Side-chain changes in a minibinder against aspartate-semialdehyde dehydrogenase

The target was aspartate-semialdehyde dehydrogenase from Altererythrobacter, or possibly one domain of it, and the binder was a minibinder of 67 residues with two helices.

Target sequence: MKWIAALPLFALLACSPAADEGAAEEAAVAPVPEPAKPSVNLDATGITVPAQDGQAAVQVAFGTERGQVEDALASALGSIKERASQSECPAGVISTTVYDGIVLNFQGGNFVGWMASGGDYVPDLPRAELAEAAGGLTEVTDSTLGAEFYLGKEGDPVISFLFDSDGDTAKVSRLWAGTNCILR

Starting design: QPHPYLSIGDILLQAMLTRLVRMVEEAIEQGEEDIEELEELLRMLKRMRRRNRRRIQDYFQHHQQQQ

Predicted complex (target, then binder):
């Protein structure tokens, strides 16, 4: 039966025997890849680091102080690429902390929004499958951004999606929640 | 816990389970070997999919649409 990814398990077991030759205990440690970052759960009200390795899940909700947000998410999001400020947003001045594939937004030193545009944060699903799995997506009619949809009820916290084209096979190019610098 | 908002991870799990169910159903229809094993796998996947769908539905009914 080929259902199980046994090859990764066998590969892990196979990389052990090289150390048994006794010559390379210290020197045979290949550059260990950085430990895999824990995945995060993105939702309409913030970001959650799931429970792992005996640690409880950590919910980082909008409203959390910037230093606390950055501290709580450091191991999950990796290195900060940039901190910047956007002064001409319809929502007002937004300070950003930029990571590889996701941006966190702050106003008055508090977490107000996130936007994912790359990496494992962007669902790799056609629009039709994403909509079916979510139980439906609501289209933003006449959006100046293009193929824009949201998940949730208007007036409540939502997750917004921008697709790279129209139609059932379109892919997500960006998704966001909370306050973002959106130029329409 | 404080909030049961639907996450992107919940949606991805649902999509993955739906794809797996469809793949196993196709394998059964084509007369693949180990029909009994495939049918047992299908039952397990459908239970998992139903459980996750219920969580998604509860999100819409309980948290977002409750007034």

The site on the target combined hydrophobic strand residues (L42, L151, I159, F161 and L175), a helix bearing E129, L130, A133 and A134, and neighbouring loops. At the start, binder I8 lay against the strands and formed a backbone hydrogen bond with target L42, while binder R19 and R22 made salt bridges with target E129 and E132. All structures and binding outcomes came from computation rather than experiment.

1. Y5->I with L13->R ranked higher than the starting design. Binder Y5 had touched target D43, T45 and P157, whereas the smaller isoleucine kept only D43. As the pose shifted, binder position 13 acquired a contact with target C15, and binder H63 met target D156. The two effects could not be separated, and both changes were carried forward as the current lead.

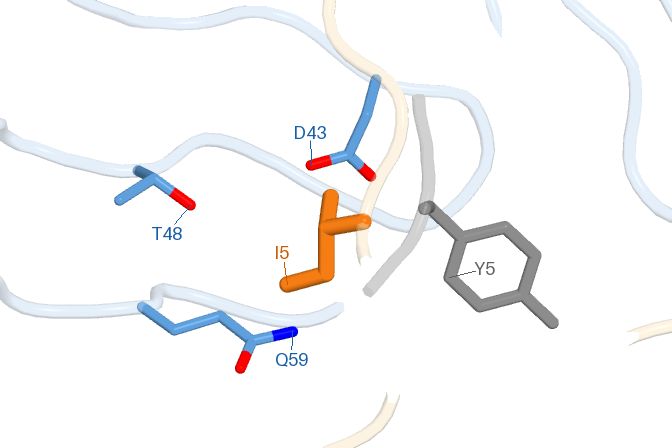
Y5->I near target D43, T48 and Q59, with the old binder laid onto the new pose, the old side chain gray, the new one orange and target residues blue. Throughout, dashed lines are the polar contacts of just the one model drawn; the text goes by what most predictions agree on, which may be fewer bonds.

2. I11->V with E26->A left the ranking about the same. Valine rested on target A133 and A134 as isoleucine had, and binder position 26 had no lasting contact in either form. The extra carbon of isoleucine therefore seemed dispensable. The current lead was retained.

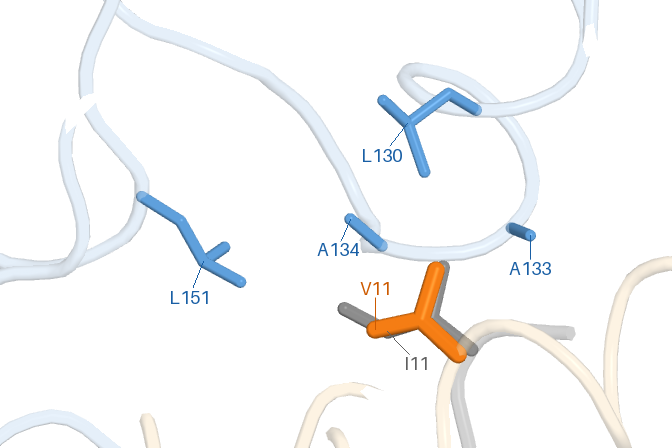
I11->V beside target L130, A133, A134 and L151.

3. I8->F with I11->V was predicted to strengthen binding. Binder F8 kept the backbone bond to target L42 and the contacts with F161 and L175, exchanging I159 for P123 and L130. Binder L6 and S7 gained hydrogen bonds to target A44 and D43, although contacts with target L125 and C15 were lost. Since I11->V had appeared neutral in trial 2, the likelier cause was the aromatic ring filling a hydrophobic pocket more completely. Both changes entered the current lead.

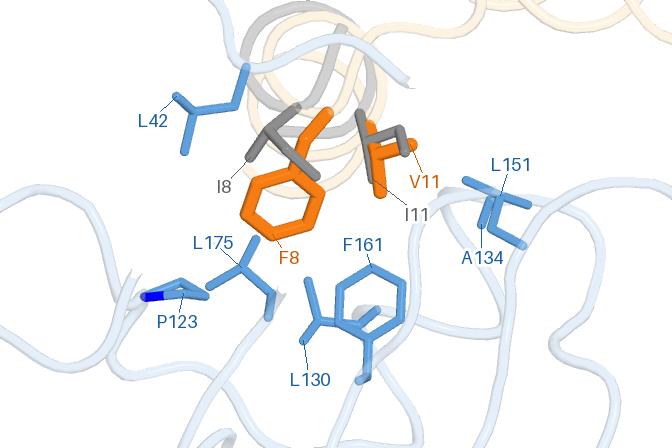
I8->F and I11->V among target L42, P123, L130, A134, F161 and L175.

4. E37->A with R55->K ranked roughly level with the current lead. Binder position 37 stayed off the target, and K55 lost the arginine's marginal contact with target A19 and D20. Elsewhere, new contacts with target E34 and P35 and a lost one with W3 brought no net benefit. Neither change was kept.

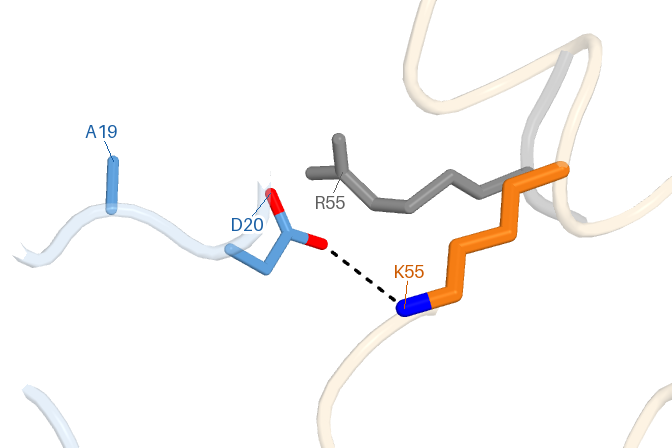
R55->K near target A19 and D20.

5. E37->A with L41->R ranked lower. Neither binder position held a steady target contact before or after. In the shifted pose, binder M16 and L17 reached target P35 while binder L38 left target W3. These contacts did not explain the decline, and the pair was discarded.

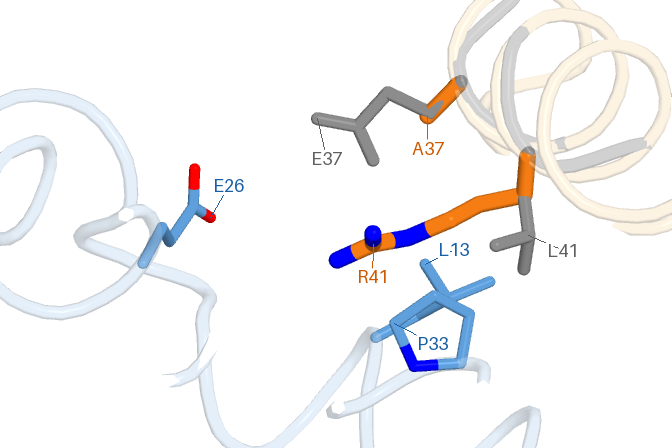
L41->R and E37->A with target L13, E26 and P33, the old binder overlaid on the new pose.

6. L6->H with Q64->E was expected to reduce affinity greatly. Binder L6 had lain against target L151 and bonded to the backbone of A44, but histidine turned to target N41 and T48. The hydrogen bonds from binder S7 to target D43 and from binder F8 to target L42 also disappeared. A new salt bridge between binder E64 and target K153 apparently could not offset this disturbance around the pocket, and the current lead stood.

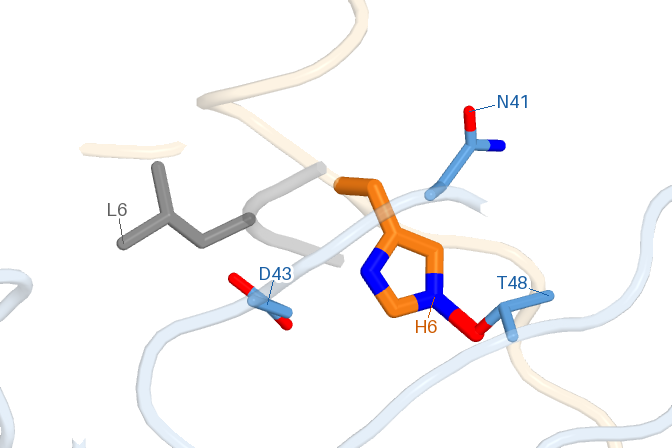
L6->H near target N41, D43 and T48, the old binder overlaid on the new pose.

7. M16->Q, L41->R and H63->D together left predicted binding essentially unchanged. Binder position 16 moved from target L12 to P35, and binder R41 grazed target V29 and V32. Binder D63 formed a salt bridge with target K153 but sat near the like charge of D156, which histidine had contacted, so attraction and repulsion may have cancelled. None of the changes was adopted.

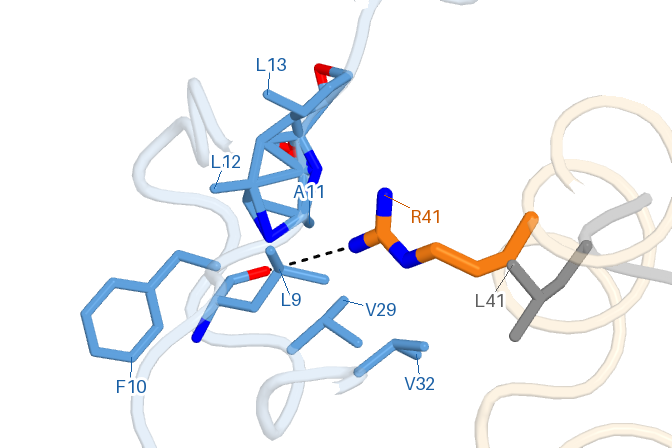
L41->R with target residues L9 to L13, V29 and V32.

8. I5->A, L41->K and R53->K ranked far worse. Alanine gave up the contact of binder I5 with target D43 and only brushed T45, while binder K41 scarcely reached target V32. Binder R53 had hydrogen-bonded to the backbone of target E132 and A133, which lysine, lacking the branched guanidinium group, did not reproduce. The loss at either position 5 or 53 could have been responsible, and the variant was dropped.

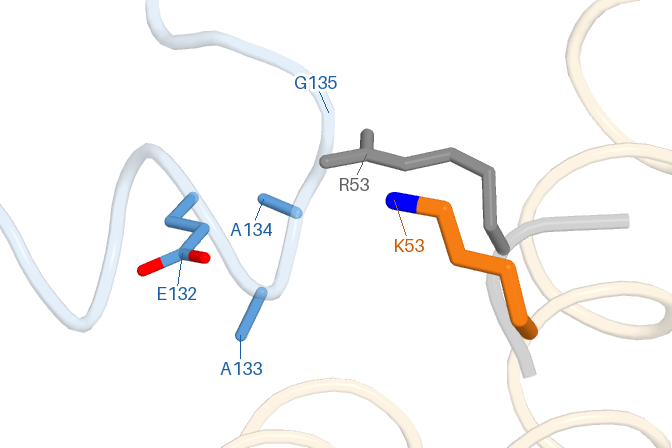
R53->K beside target E132, A133, A134 and G135.

9. F8->W, E32->I and F60->W were together expected to enhance affinity. Binder W8 preserved the phenylalanine's contacts and added a hydrogen bond to the backbone of target Y121. Binder position 60, formerly against target L151 and G152, now bonded to the backbone of A134 and lay against G135, G152 and K153. Tryptophan offers both a broad ring and an NH donor, which plausibly suited both places. Binder I56 and Y59 also gained contacts, whereas binder I32 lost the glutamate's salt bridge to target K2, and the bonds to target A44 and D43 lapsed. No single change could be credited, and all three passed into the current lead.

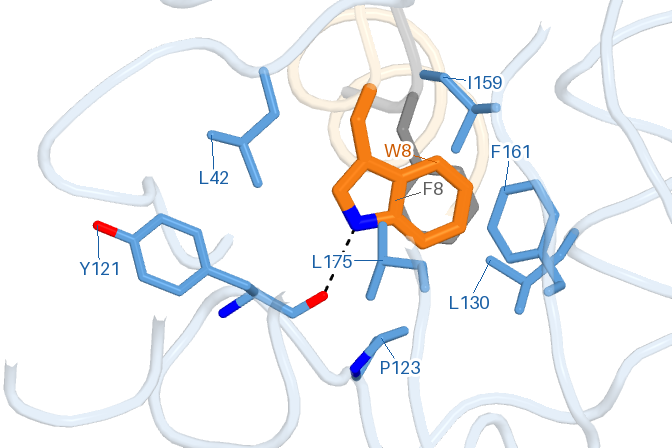
F8->W among target L42, Y121, P123, L130, F161 and L175.

10. D34->E, Y59->R and Q67->N were predicted to weaken binding markedly. Binder Y59 had rested on target G152 and hydrogen-bonded to D156 and the K153 backbone, while arginine made no stable contact. Binder I56 and W60 also lost their hold on target A134. Binder position 34 was off the interface and position 67 marginal, so the missing tyrosine was the probable cause. The current lead remained.

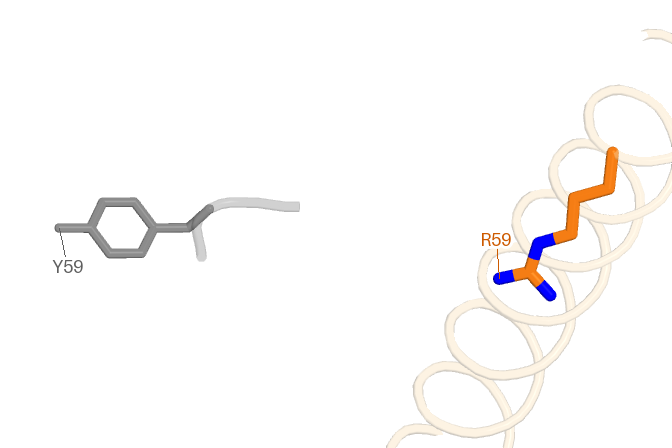
Y59->R, the old binder overlaid on the new pose, with no target residue near enough to be drawn.

11. V11->M, V24->L and I32->T ranked much lower. Binder V11 had sat on target A133 and A134, whereas methionine reached A134 and L151. Binder positions 24 and 32 stayed clear of the target. The longer side chain may have displaced the second helix, since binder I56 left target A134 and binder W60 left target G135. These changes were set aside.

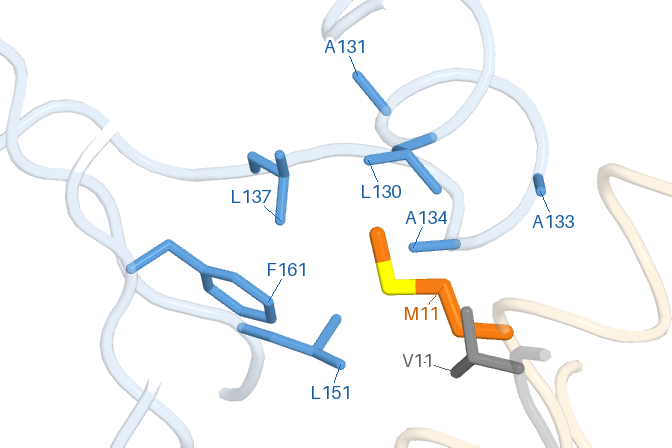
V11->M among target L130, A133, A134, L151 and F161.

12. L6->E with L20->R ranked far below the current lead. Binder L6 had contacted target L151, and binder L20 had no regular partner. The variant could not be placed reliably on the target, so its contacts were unknown, and it was not kept. Together with trial 6, the result suggested that polar replacements suited position 6 poorly, though neither was tested alone.

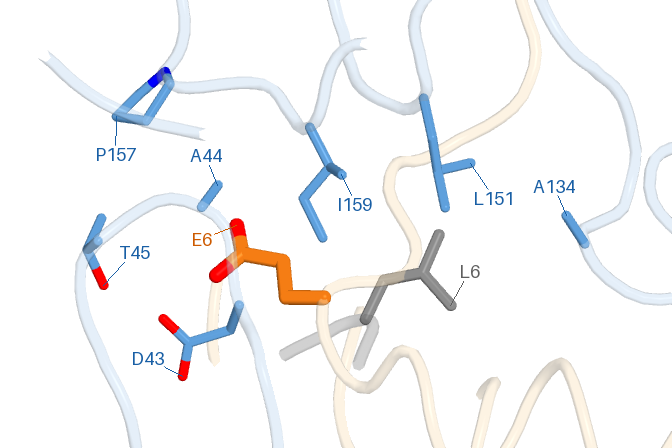
L6->E with target D43, A44, L151, P157 and I159.

13. Q14->D, R19->L and Q67->R were expected to reduce affinity. Binder position 14 still touched target A133, and position 67 lost only a glancing contact with target K153. Leucine at binder position 19 removed the salt bridge to target E129 and most of the contact with L125. Losing a positive charge and adding a negative one beside this acidic helix was a plausible explanation. The current lead was unchanged.

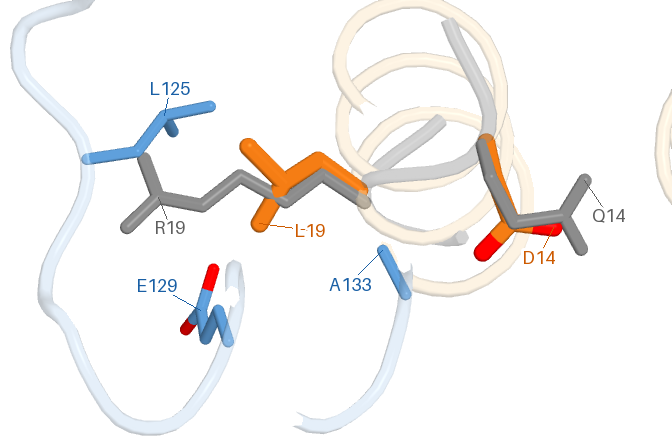
R19->L and Q14->D near target L125, E129 and A133, the old binder overlaid on the new pose.

14. W8->Y with W60->H was predicted to weaken binding substantially. Both replacements kept the hydrogen bonds to the target backbone. However, binder Y8 lost target P123 and L130 while settling against Y121, binder H60 lost target G152 and K153, and binder I56 and Y59 shed contacts too. Hydrogen bonding alone thus seemed insufficient without the larger ring at one or both positions. Both tryptophans were retained.

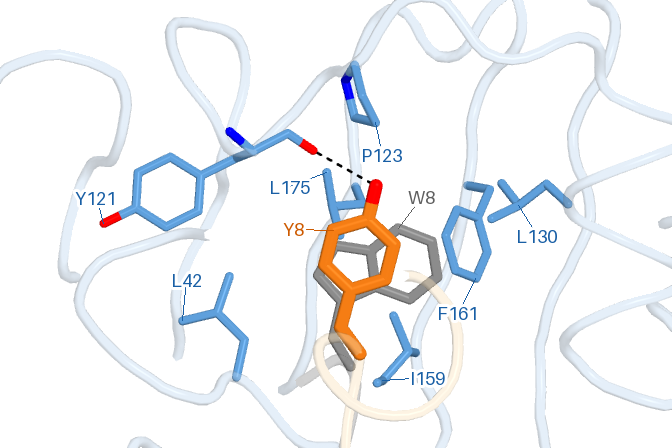
W8->Y among target L42, Y121, P123, L130, F161 and L175.

15. D34->H with Y59->R ranked far worse. Binder position 34 again stayed off the target, and R59 again lacked the tyrosine's contacts with target G152, K153 and D156. Binder I56 and W60 lost contacts as well. The repetition of trial 10 with different accompanying changes reinforced the inference that Y59 mattered, and the variant was rejected.

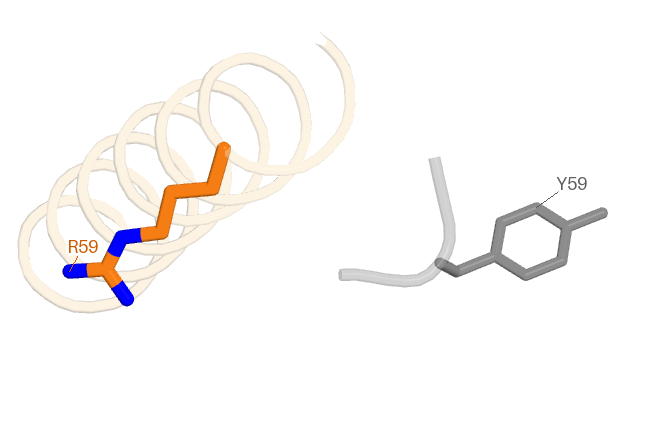
Y59->R, the old binder laid onto the new pose, with no target residue within drawing distance.

16. I56->Y with Y59->E was expected to reduce affinity sharply. Binder position 56 traded its packing against target A134 for a hydrogen bond to the A133 backbone. Binder E59 found no steady partner, perhaps because it lacked the ring and shared the charge of target D156. Binder W60 and H63 also lost hydrogen bonds, to target A134 and K153 respectively. Neither change was carried forward.

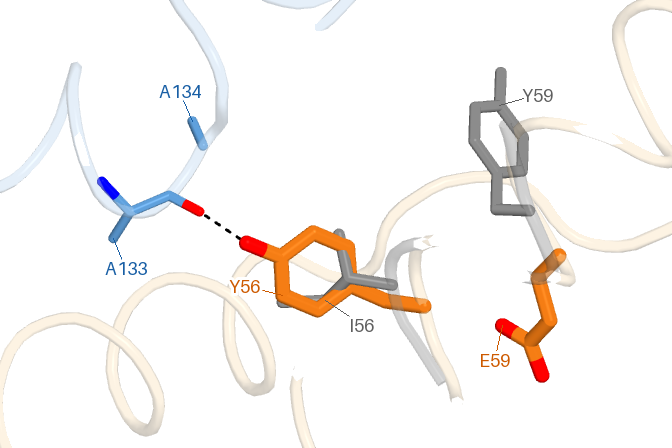
Y59->E and I56->Y near target A133 and A134, the old binder overlaid on the new pose.

The best design overall came from trial 9 and differed from the start by Y5->I, I8->W, I11->V, L13->R, E32->I and F60->W. It ranked far better than the starting design, and its interface was predicted with confidence.

Final design: QPHPILSWGDVLRQAMLTRLVRMVEEAIEQGIEDIEELEELLRMLKRMRRRNRRRIQDYWQHHQQQQ

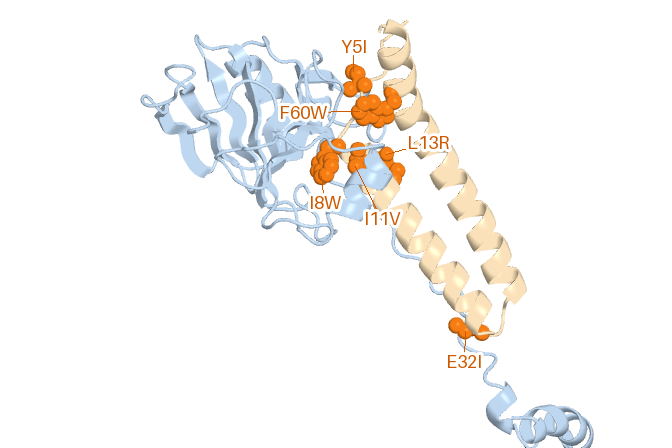
The whole final complex, with the target pale blue, the binder pale orange and side chains that differ from the start shown as orange spheres.

Because changes came in groups and poses shifted, the preferences of individual positions remained inferences. The predictions favored a binder with two aromatic anchors. One was W8, which occupied the pocket of target L42, P123, L130, F161 and L175 while bonding to the backbone of L42 and Y121. The other was the pair Y59 and W60, whose rings combined packing with hydrogen bonds around target A134, G152, K153 and D156, supported by binder I56 and H63.

Around these anchors, the predictions favored a hydrophobic leucine at binder position 6 against target L151, a compact branched residue at 11 over target A133 and A134, and arginine at 19 opposite target E129. Keeping binder I5 and R53 also appeared prudent. They disfavored variants with polar residues at 6, methionine at 11, leucine at 19, charged replacements for Y59, or smaller rings at 8 and 60, even when those rings preserved their hydrogen bonds.